Notebook: a nanobody against a DUF5753 domain-containing protein

The target is a DUF5753 domain-containing protein from Kibdelosporangium aridum, and the sequence used here may be one domain of it. The binder is a nanobody, a single antibody domain that reaches its target mainly through three loops, CDR1 to CDR3. All structures here are computed models, and every shift in binding is a prediction, not a measurement. Residues are numbered sequentially along each chain as shown.

Target sequence: MRQQQRLFDKPRIKLHALIHESILQREIGQEQIFRLIELADLRNVTIQVVPQSTKMPPGLSGSAVILSFDDADEPDVAFTDTLVELVEIQEKRRVGIVRNTLRRLEATALSPQATVSLLKETT

Starting nanobody: QVQLQESGGGLVQAGGSLRVSCAASGRTSSVNAYAWFRQAPGKEREFLAAMLLRVVPLYGDSVRGRFTISRDYAKNSVDLQLDGLRPEDTAVYYCAATLNLLFFLLENGYDYWGQGTQVTVSS

A model of the two together, with the target as the first chain:
């Protein structure tokens, strides 16, 4: 039985992250790869790697994250990694842009399972 | 490189309130999330609340509606207001920080921890 470090027992929060492959090659160490693998095992988390050949749209240089909440009164929040900083996005129109971009990139992204396989090979 | 120090614990009667504070020092601009946990004797550590980047609060199910996390930029602290306290809230309260936003869902994703502050709630 796998020991899981779950901070939330029911999926009140869903996390969907797309990570460009280049981040794995130049910006992340082995301990953080291991943490990504553990994170990907959580039921409320989806992590997908976007192949290096995929061009990221402007403003999404390395990774993008959407946090979604069960409570309808709590709007989604997006986080994007630019070349300079991690940017938190709460304005609905801009969150919508990130969400639509993730949806399109998902077509070329590795599946969650293939992502985990890649992460294990990167160690 | 980030140091965390909790304060504000003490003895309080059931139904009372208490405010615990986490003073952060060092390279705090690199912190992506702060969190509060607690641990009662013989129990596993329990997530209470997190503050993502600077503004997004998250709460564990057991304390929702009773505890409030907030950021005090003047004091460079992350505070947890504990309202409606019960004897079962008796525990050591810990502040923790992570430098990587993705890992806020994992207890082992928090690299920096304070020493803890004792909260005791009498019946």
């Amino acid at each position: 039985m796998r020991q899981q470090q779950r901070l939330f027992d029911k999926p009140r929060i869903k996390l969907h992250a797309l990570i460009h492959e280049s981040i794995l090659q130049r910006e992340i160490g082995q301990e953080q790869i291991f943490r990504l693998i553990e994170l990907a095992d959580l039921r409320n988390v989806t992590i997908q790697v976007v192949p290096q050949s995929t061009k990221m749209p402007p403003g999404l240089s390395g990774s993008a994250v959407i946090l979604s909440f069960d409570d309808a009164d709590e709007p989604d929040v997006a986080f994007t990694d630019t070349l300079v900083e991690l940017v938190e996005i709460q304005e609905k129109r801009r969150v919508g842009i990130v969400r639509n971009t993730l949806r399109r990139l998902e077509a070329t992204a590795l599946s969650p399972q293939a992502t985990v396989s890649l992460l294990k090979e990167t160690t | 490189q980030v140091q965390l120090q909790e304060s504000g614990g003490g003895l309080v009667q059931a139904g009372g309130s208490l405010r615990v504070s986490c003073a952060a020092s060092g390279r705090t601009s690199s912190v992506n999330a702060y969190a509060w946990f607690r641990q009662a004797p013989g129990k596993e550590r329990e997530f209470l609340a997190a503050m993502l980047l600077r503004v997004v609060p998250l709460y564990g199910d057991s304390v929702r509606g009773r505890f409030t996390i907030s950021r005090d930029y003047a004091k460079n602290s992350v505070d947890l207001q504990l309202d409606g306290l019960r004897p079962e809230d008796t525990a050591v309260y810990y502040c923790a920080a992570t430098l990587n936003l993705l890992f806020f869902l994992l207890e082992n994703g928090y690299d920096y921890w304070g020493q803890g502050t004792q909260v005791t709630v009498s019946s």

In the starting model, the binder's CDR2 and CDR3 lie across a largely greasy face of the target. From CDR2, L52 and L53 rest on target F79, with L53 also reaching L86 and E88, while L58 covers I13 and F69. From CDR3, L101 meets target F79 and L86, F104 sits on L15 and L67, and L105 touches F8, L15 and L39. Further along CDR3, F103 and L106 lie against the target helix that carries R35. Polar contacts join in there: binder N108 hydrogen-bonds to target E38, its backbone bonds to R35, and binder D111 forms a salt bridge with R35. At the edge, binder R64 sits close to target R12, a pairing of like charges.

1. The first variant carries the mutation G109F, in CDR3. In the starting design, G109 has only a slight contact with target R35, next to the polar contacts of N108. The change is predicted to be strongly deleterious, so the starting design remains the current lead. The model no longer settles on a dependable way of docking, so no new contacts can be read for F109. A likely reason is size: a large aromatic ring replaces a residue with no side chain at all, in a closely packed stretch of the loop.

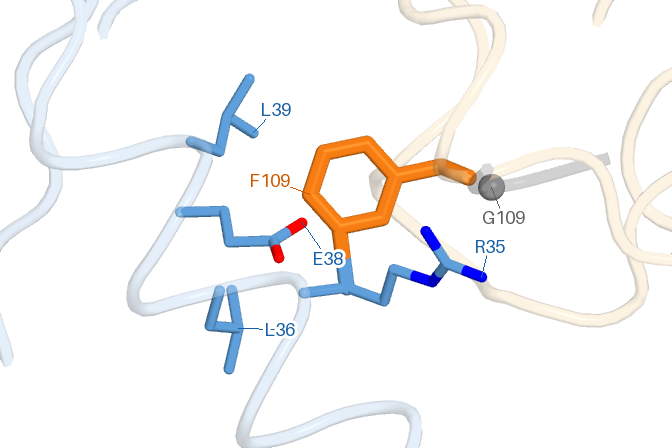
Close-up of G109F, with the old side chain in gray, the new one in orange and target residues R35, L36, E38 and L39 in blue. Throughout, dashed lines are the polar contacts of just the one model drawn; the text counts only contacts that most of the models share.

2. Next comes L105R, also in CDR3. L105 lies among target residues F8, L15 and L39, a greasy patch that suits its own oily side chain. Replacing it with arginine is predicted to be strongly deleterious, and the current lead is unchanged. The binding pose becomes uncertain, which leaves the contacts of R105 unknown. The probable cause is that a long, charged side chain is poorly suited to a patch that offers mostly hydrophobic surface.

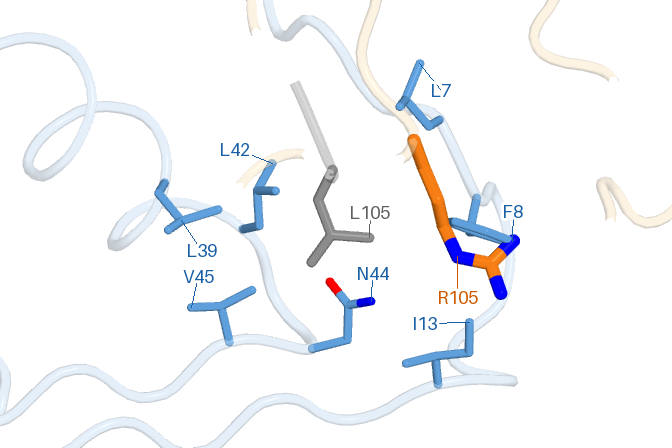
Close-up of L105R laid onto the pose of the earlier design, with target residues including F8, L39 and L42.

3. This variant returns to the glycine with G109V. As before, the old residue only grazes target R35. Strongly deleterious is again the prediction, and the current lead stays in place. The model offers no reliable docked arrangement for V109. Valine is much smaller than phenylalanine, so sheer bulk may not be the whole story; even a modest branched side chain also takes away some of the backbone freedom that glycine provides.

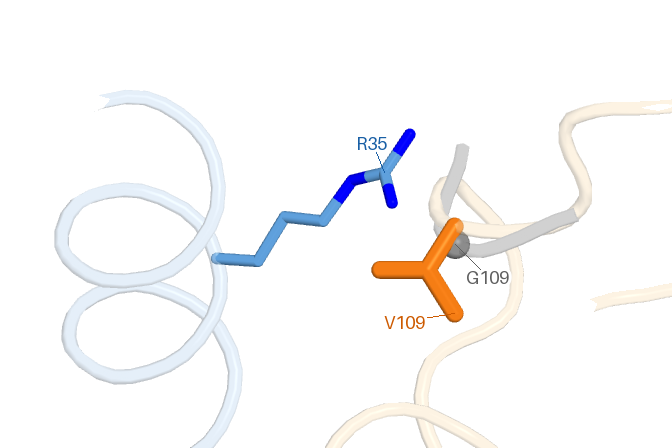
Close-up of G109V laid onto the pose of the earlier design, with target residue R35.

4. The mutation L106D exchanges a greasy CDR3 residue for a short acidic one. L106 rests on target R35 and L39, so it has a positive charge on one side and a hydrophobic neighbor on the other. The variant is predicted to be strongly deleterious and is set aside. Confidence in the docked pose is lost, and with it any view of what D106 would touch. Aspartate might have been expected to welcome R35, but it cannot replace leucine's greasy contact with L39, and target E38 nearby carries the same negative charge.

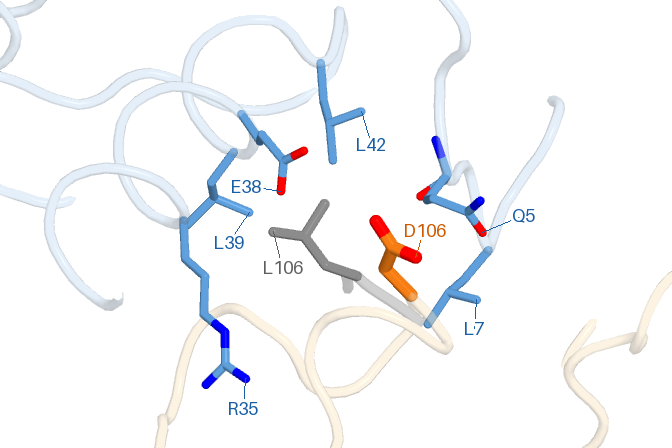
Close-up of L106D laid onto the pose of the earlier design, with target residues including R35, E38 and L39.

5. L101I is a subtle change in CDR3, swapping one greasy side chain for another of equal size but different branching. L101 packs against target F79 and L86. The mutation is predicted to be beneficial, and the variant becomes the current lead, so I101 is carried forward. I101 keeps both of the old contacts, while the neighboring binder residue L102 now reaches target V65. The altered shape may let this part of the loop settle a little better, though the contacts alone do not fully explain the gain.

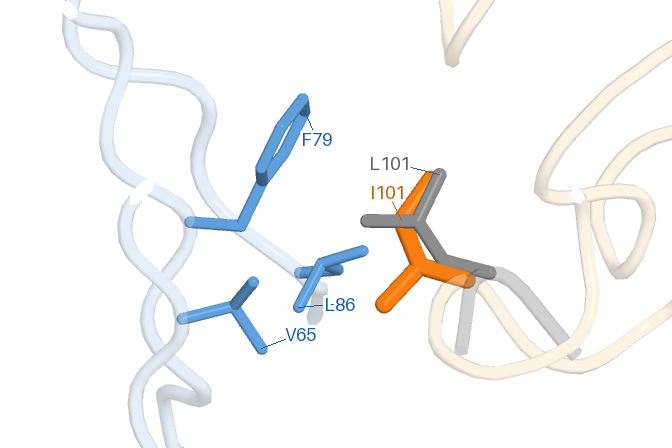
Close-up of L101I, with target residues V65, F79 and L86.

6. With I101 in place, N32I tests CDR1. N32 is polar, yet it lies against target L86, a hydrophobic residue. The prediction is neutral, and the current lead is kept. I32 still packs on L86. Elsewhere, binder V55 and V56 pick up target V77 and E74, while F37 loses L7, F47 loses F8 and L53 loses L86. A greasy side chain matches L86 in character, but any benefit is probably offset by the contacts given up around it.

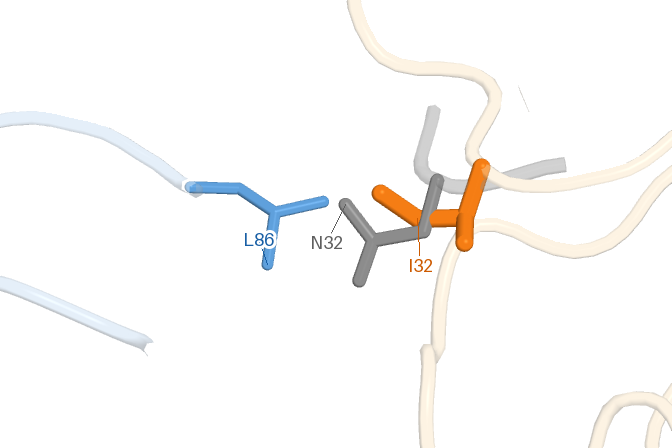
Close-up of N32I, with target residue L86.

7. F103D places an acid where a CDR3 aromatic ring had been. F103 covers target Q32, R35 and L36 on the helix. Despite the positive charge within reach, this variant is predicted to be strongly deleterious, and the current lead stands. D103 does form a salt bridge with R35, and binder L102 gains target L15, but the contacts with Q32 and L36 disappear. The new charge pair apparently does not repay the loss of a broad aromatic surface.

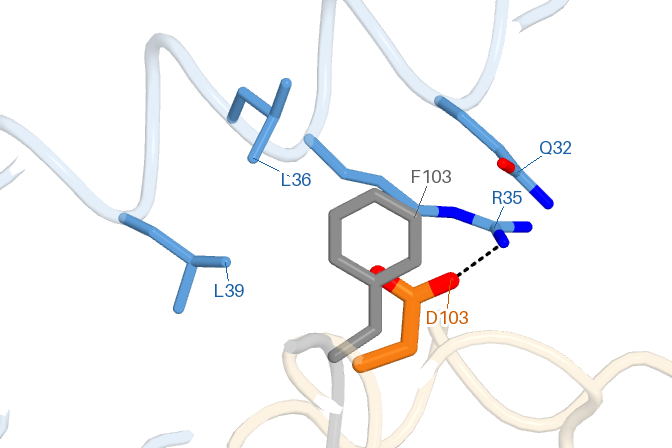
Close-up of F103D, with target residues Q32, R35, L36 and L39.

8. The mutation N108T keeps a polar side chain in CDR3. In the current lead, N108 hydrogen-bonds to target Q4 and E38, and its backbone bonds to R35. The exchange is predicted to be neutral, so N108 is retained. T108 holds on to both the E38 bond and the backbone bond to R35, and only the link to Q4 goes. Threonine can also hydrogen-bond, which may be why so little changes; the Q4 contact seems to be worth little.

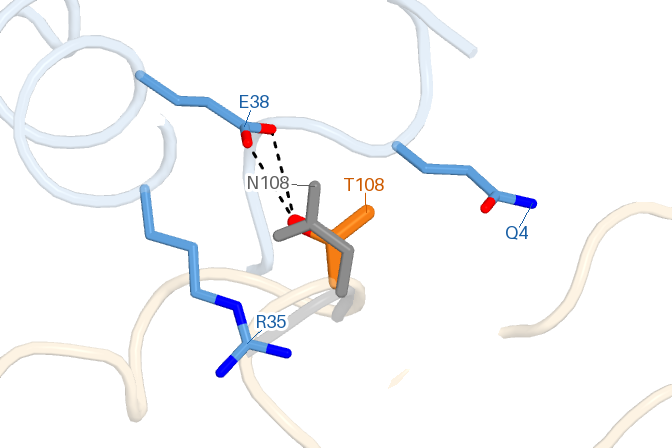
Close-up of N108T, with target residues Q4, R35 and E38.

9. L53E brings a negative charge into CDR2. L53 packs on target F79, L86 and E88, a mixed setting of two greasy residues and one acid. Neutral is the predicted result, and the current lead does not change. E53 merely brushes E88 and gives up F79 and L86. In compensation, the backbone of binder R54 bonds to target Q90, V55 meets V77 and V56 meets E74, although L105 loses L39 and N108 loses Q4. These nearby gains may balance the loss of a greasy contact and the placing of one acid near another.

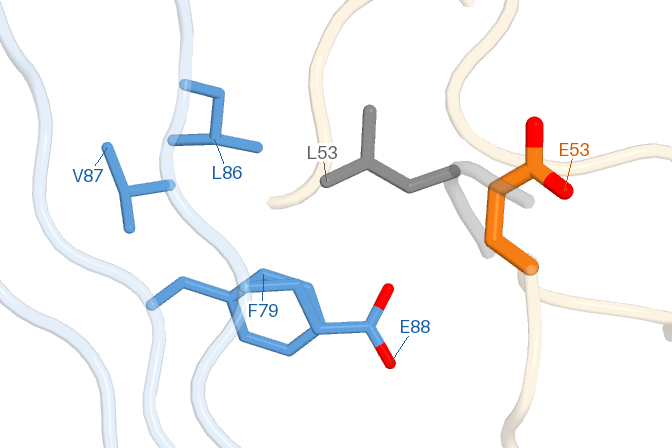
Close-up of L53E, with target residues F79, L86, V87 and E88.

10. G109P tries a third replacement for the CDR3 glycine, whose contact with target R35 is slight. It is predicted to be strongly deleterious, and G109 remains in the current lead. Once more the model finds no trustworthy pose, so P109 has no contacts to report. Proline is compact but rigid. Alongside phenylalanine and valine, it suggests that this point in the loop needs the freedom or the bareness of glycine, though these variants cannot separate the two.

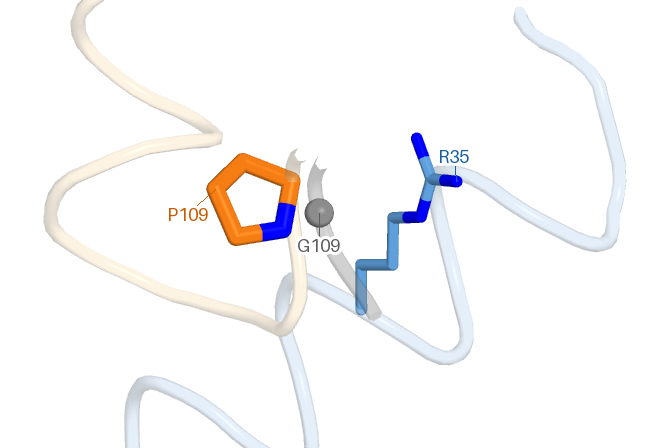
Close-up of G109P laid onto the pose of the earlier design, with target residue R35.

11. In L52W, a CDR2 leucine gives way to a much larger aromatic residue. L52 packs on target F79. The variant is predicted to be deleterious, though less severely than the glycine replacements, and the current lead holds. W52 does touch more of the target, meeting L67 as well as F79, and binder L102 gains L15. At the same time, L53 loses L86 and F104 loses L67. The larger side chain probably crowds its neighbors, taking over surface that F104 had been using.

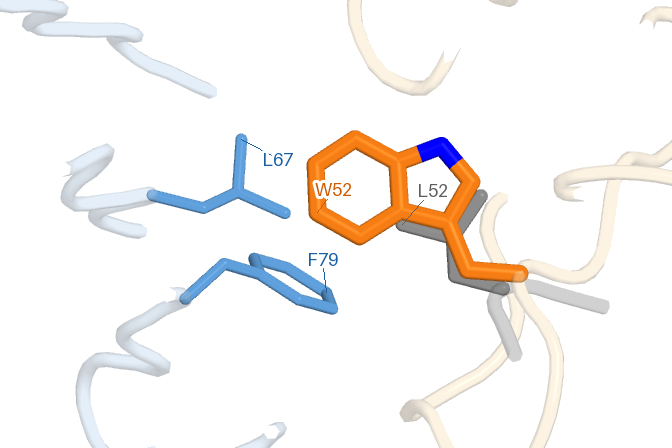
Close-up of L52W, with target residues L67 and F79.

12. V55S changes a greasy CDR2 residue to a small polar one. V55 makes only light contact with target E88 and Q90, both of which are polar. This mutation is predicted to be beneficial; the variant becomes the current lead, now carrying I101 and S55 together. S55 hydrogen-bonds to E88 and Q90 through its side chain, and its backbone bonds to E88, as does that of R54. Binder L102 exchanges V65 for I19, and N108 loses Q4. Serine's hydroxyl likely suits this polar edge better than valine, which cannot form side-chain hydrogen bonds.

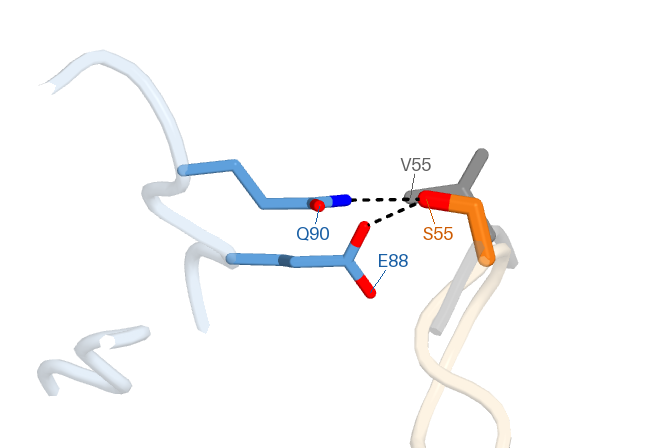
Close-up of V55S, with target residues E88 and Q90.

13. L106E revisits a CDR3 position with a longer acid. In the current lead, L106 packs on target R35, E38 and L39. The change is predicted to be deleterious, less drastically than aspartate at the same site, and L106 is kept. E106 reaches target L42 but sits close to E38, and binder N108 loses its hydrogen bond to that same E38. Repulsion between like charges, together with the lost greasy packing on L39, is a reasonable explanation.

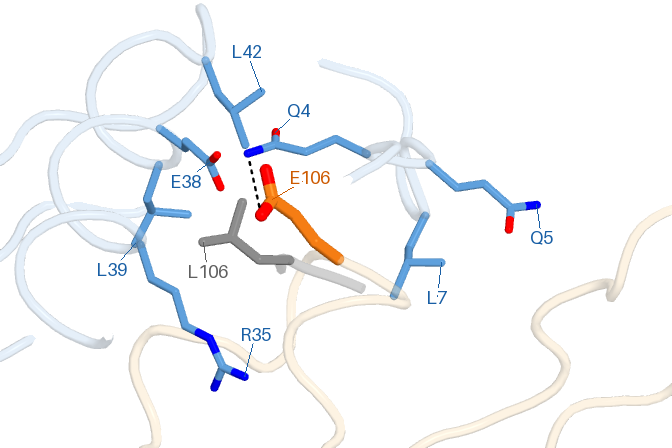
Close-up of L106E, with target residues including R35, E38, L39 and L42.

14. L105S puts a small polar residue where L105 packs on target L15 and L39. The prediction is strongly deleterious, and the current lead is unaltered. S105 touches F8 but no longer L15 or L39, and binder L102 loses I19. Serine is probably too short and too polar to fill this greasy site. With arginine also failing here in the predictions, length alone does not seem to be enough; the side chain needs hydrophobic bulk.

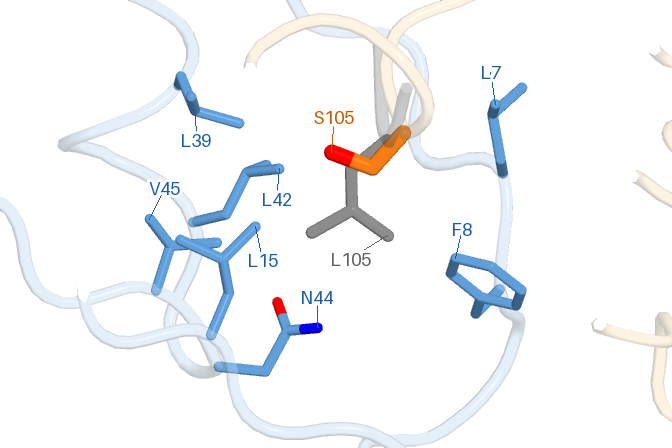
Close-up of L105S, with target residues including F8, L15 and L39.

15. P57K adds a positive charge in CDR2. P57 has no lasting contact with the target. The variant is predicted to be neutral, leaving the current lead as it is. K57 finds no steady partner either, which fits the lack of effect: the new charge has nothing close enough to engage consistently.

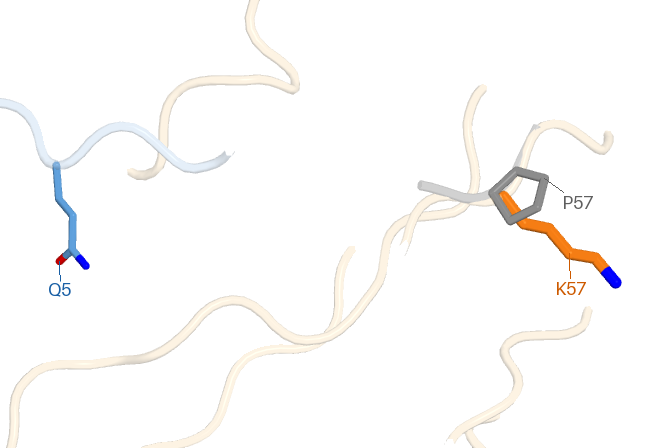
Close-up of P57K, with target residue Q5.

16. N32Q lengthens the CDR1 side chain while keeping it polar. N32 has only a faint contact with target L86. This, too, is predicted to be neutral, and N32 stays. Q32 packs more fully on L86, but the extra reach appears to add little, perhaps because a polar side chain gains little from a greasy neighbor.

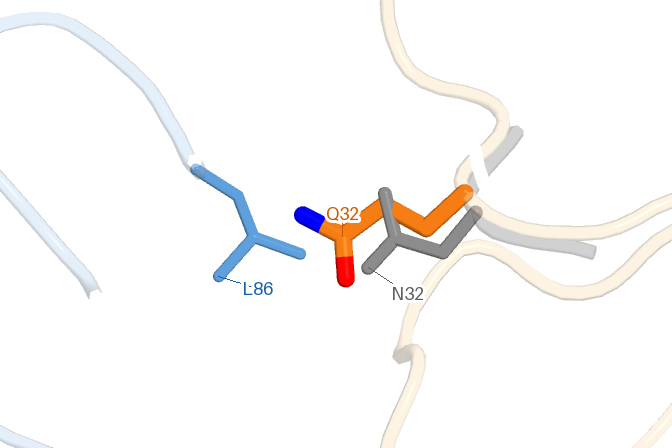
Close-up of N32Q, with target residue L86.

The overall best is therefore the variant carrying L101I and V55S, predicted to bind far better than the starting design.

Final nanobody: QVQLQESGGGLVQAGGSLRVSCAASGRTSSVNAYAWFRQAPGKEREFLAAMLLRSVPLYGDSVRGRFTISRDYAKNSVDLQLDGLRPEDTAVYYCAATLNILFFLLENGYDYWGQGTQVTVSS

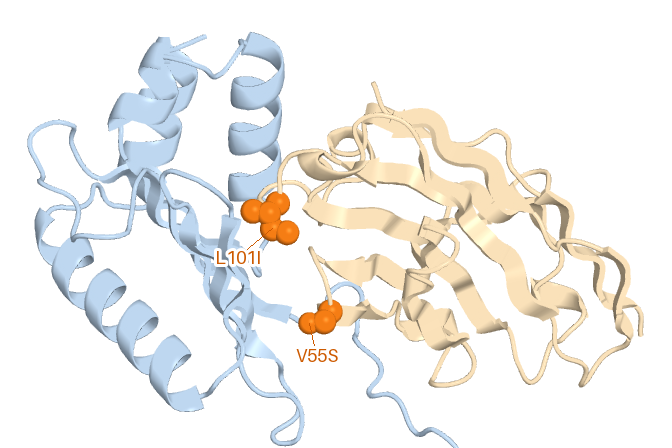
The whole final complex, with the target in pale blue, the binder in pale orange and the side chains that differ from the start shown as orange spheres.

What this target wants from a binder, as far as the predictions show, is a greasy core with well-placed polar contacts at its edges. Binder L105 should stay large and hydrophobic against target L15 and L39, since both arginine and serine do badly there. F103 appears to need its broad aromatic surface over Q32, R35 and L36; a salt bridge to R35 is no substitute. L106 is favored over either acid tried, close to E38. At position 101, isoleucine is preferred to leucine against F79 and L86, while L52 should not grow to tryptophan.

On the polar side, the predictions favor serine at position 55, facing target E88 and Q90, and a side chain at position 108 that can hydrogen-bond to E38, where asparagine and threonine do equally well. D111 pairs with R35 throughout, and D61 bridges to R12 in the final model, but neither was varied, so their importance is untested. G109 is best left as glycine. Positions 32, 53 and 57 tolerate the changes tried, making them places for adjustment rather than likely sources of large gains. The main things to avoid are charge or lost bulk in the greasy core, acids beside E38, and any side chain at position 109.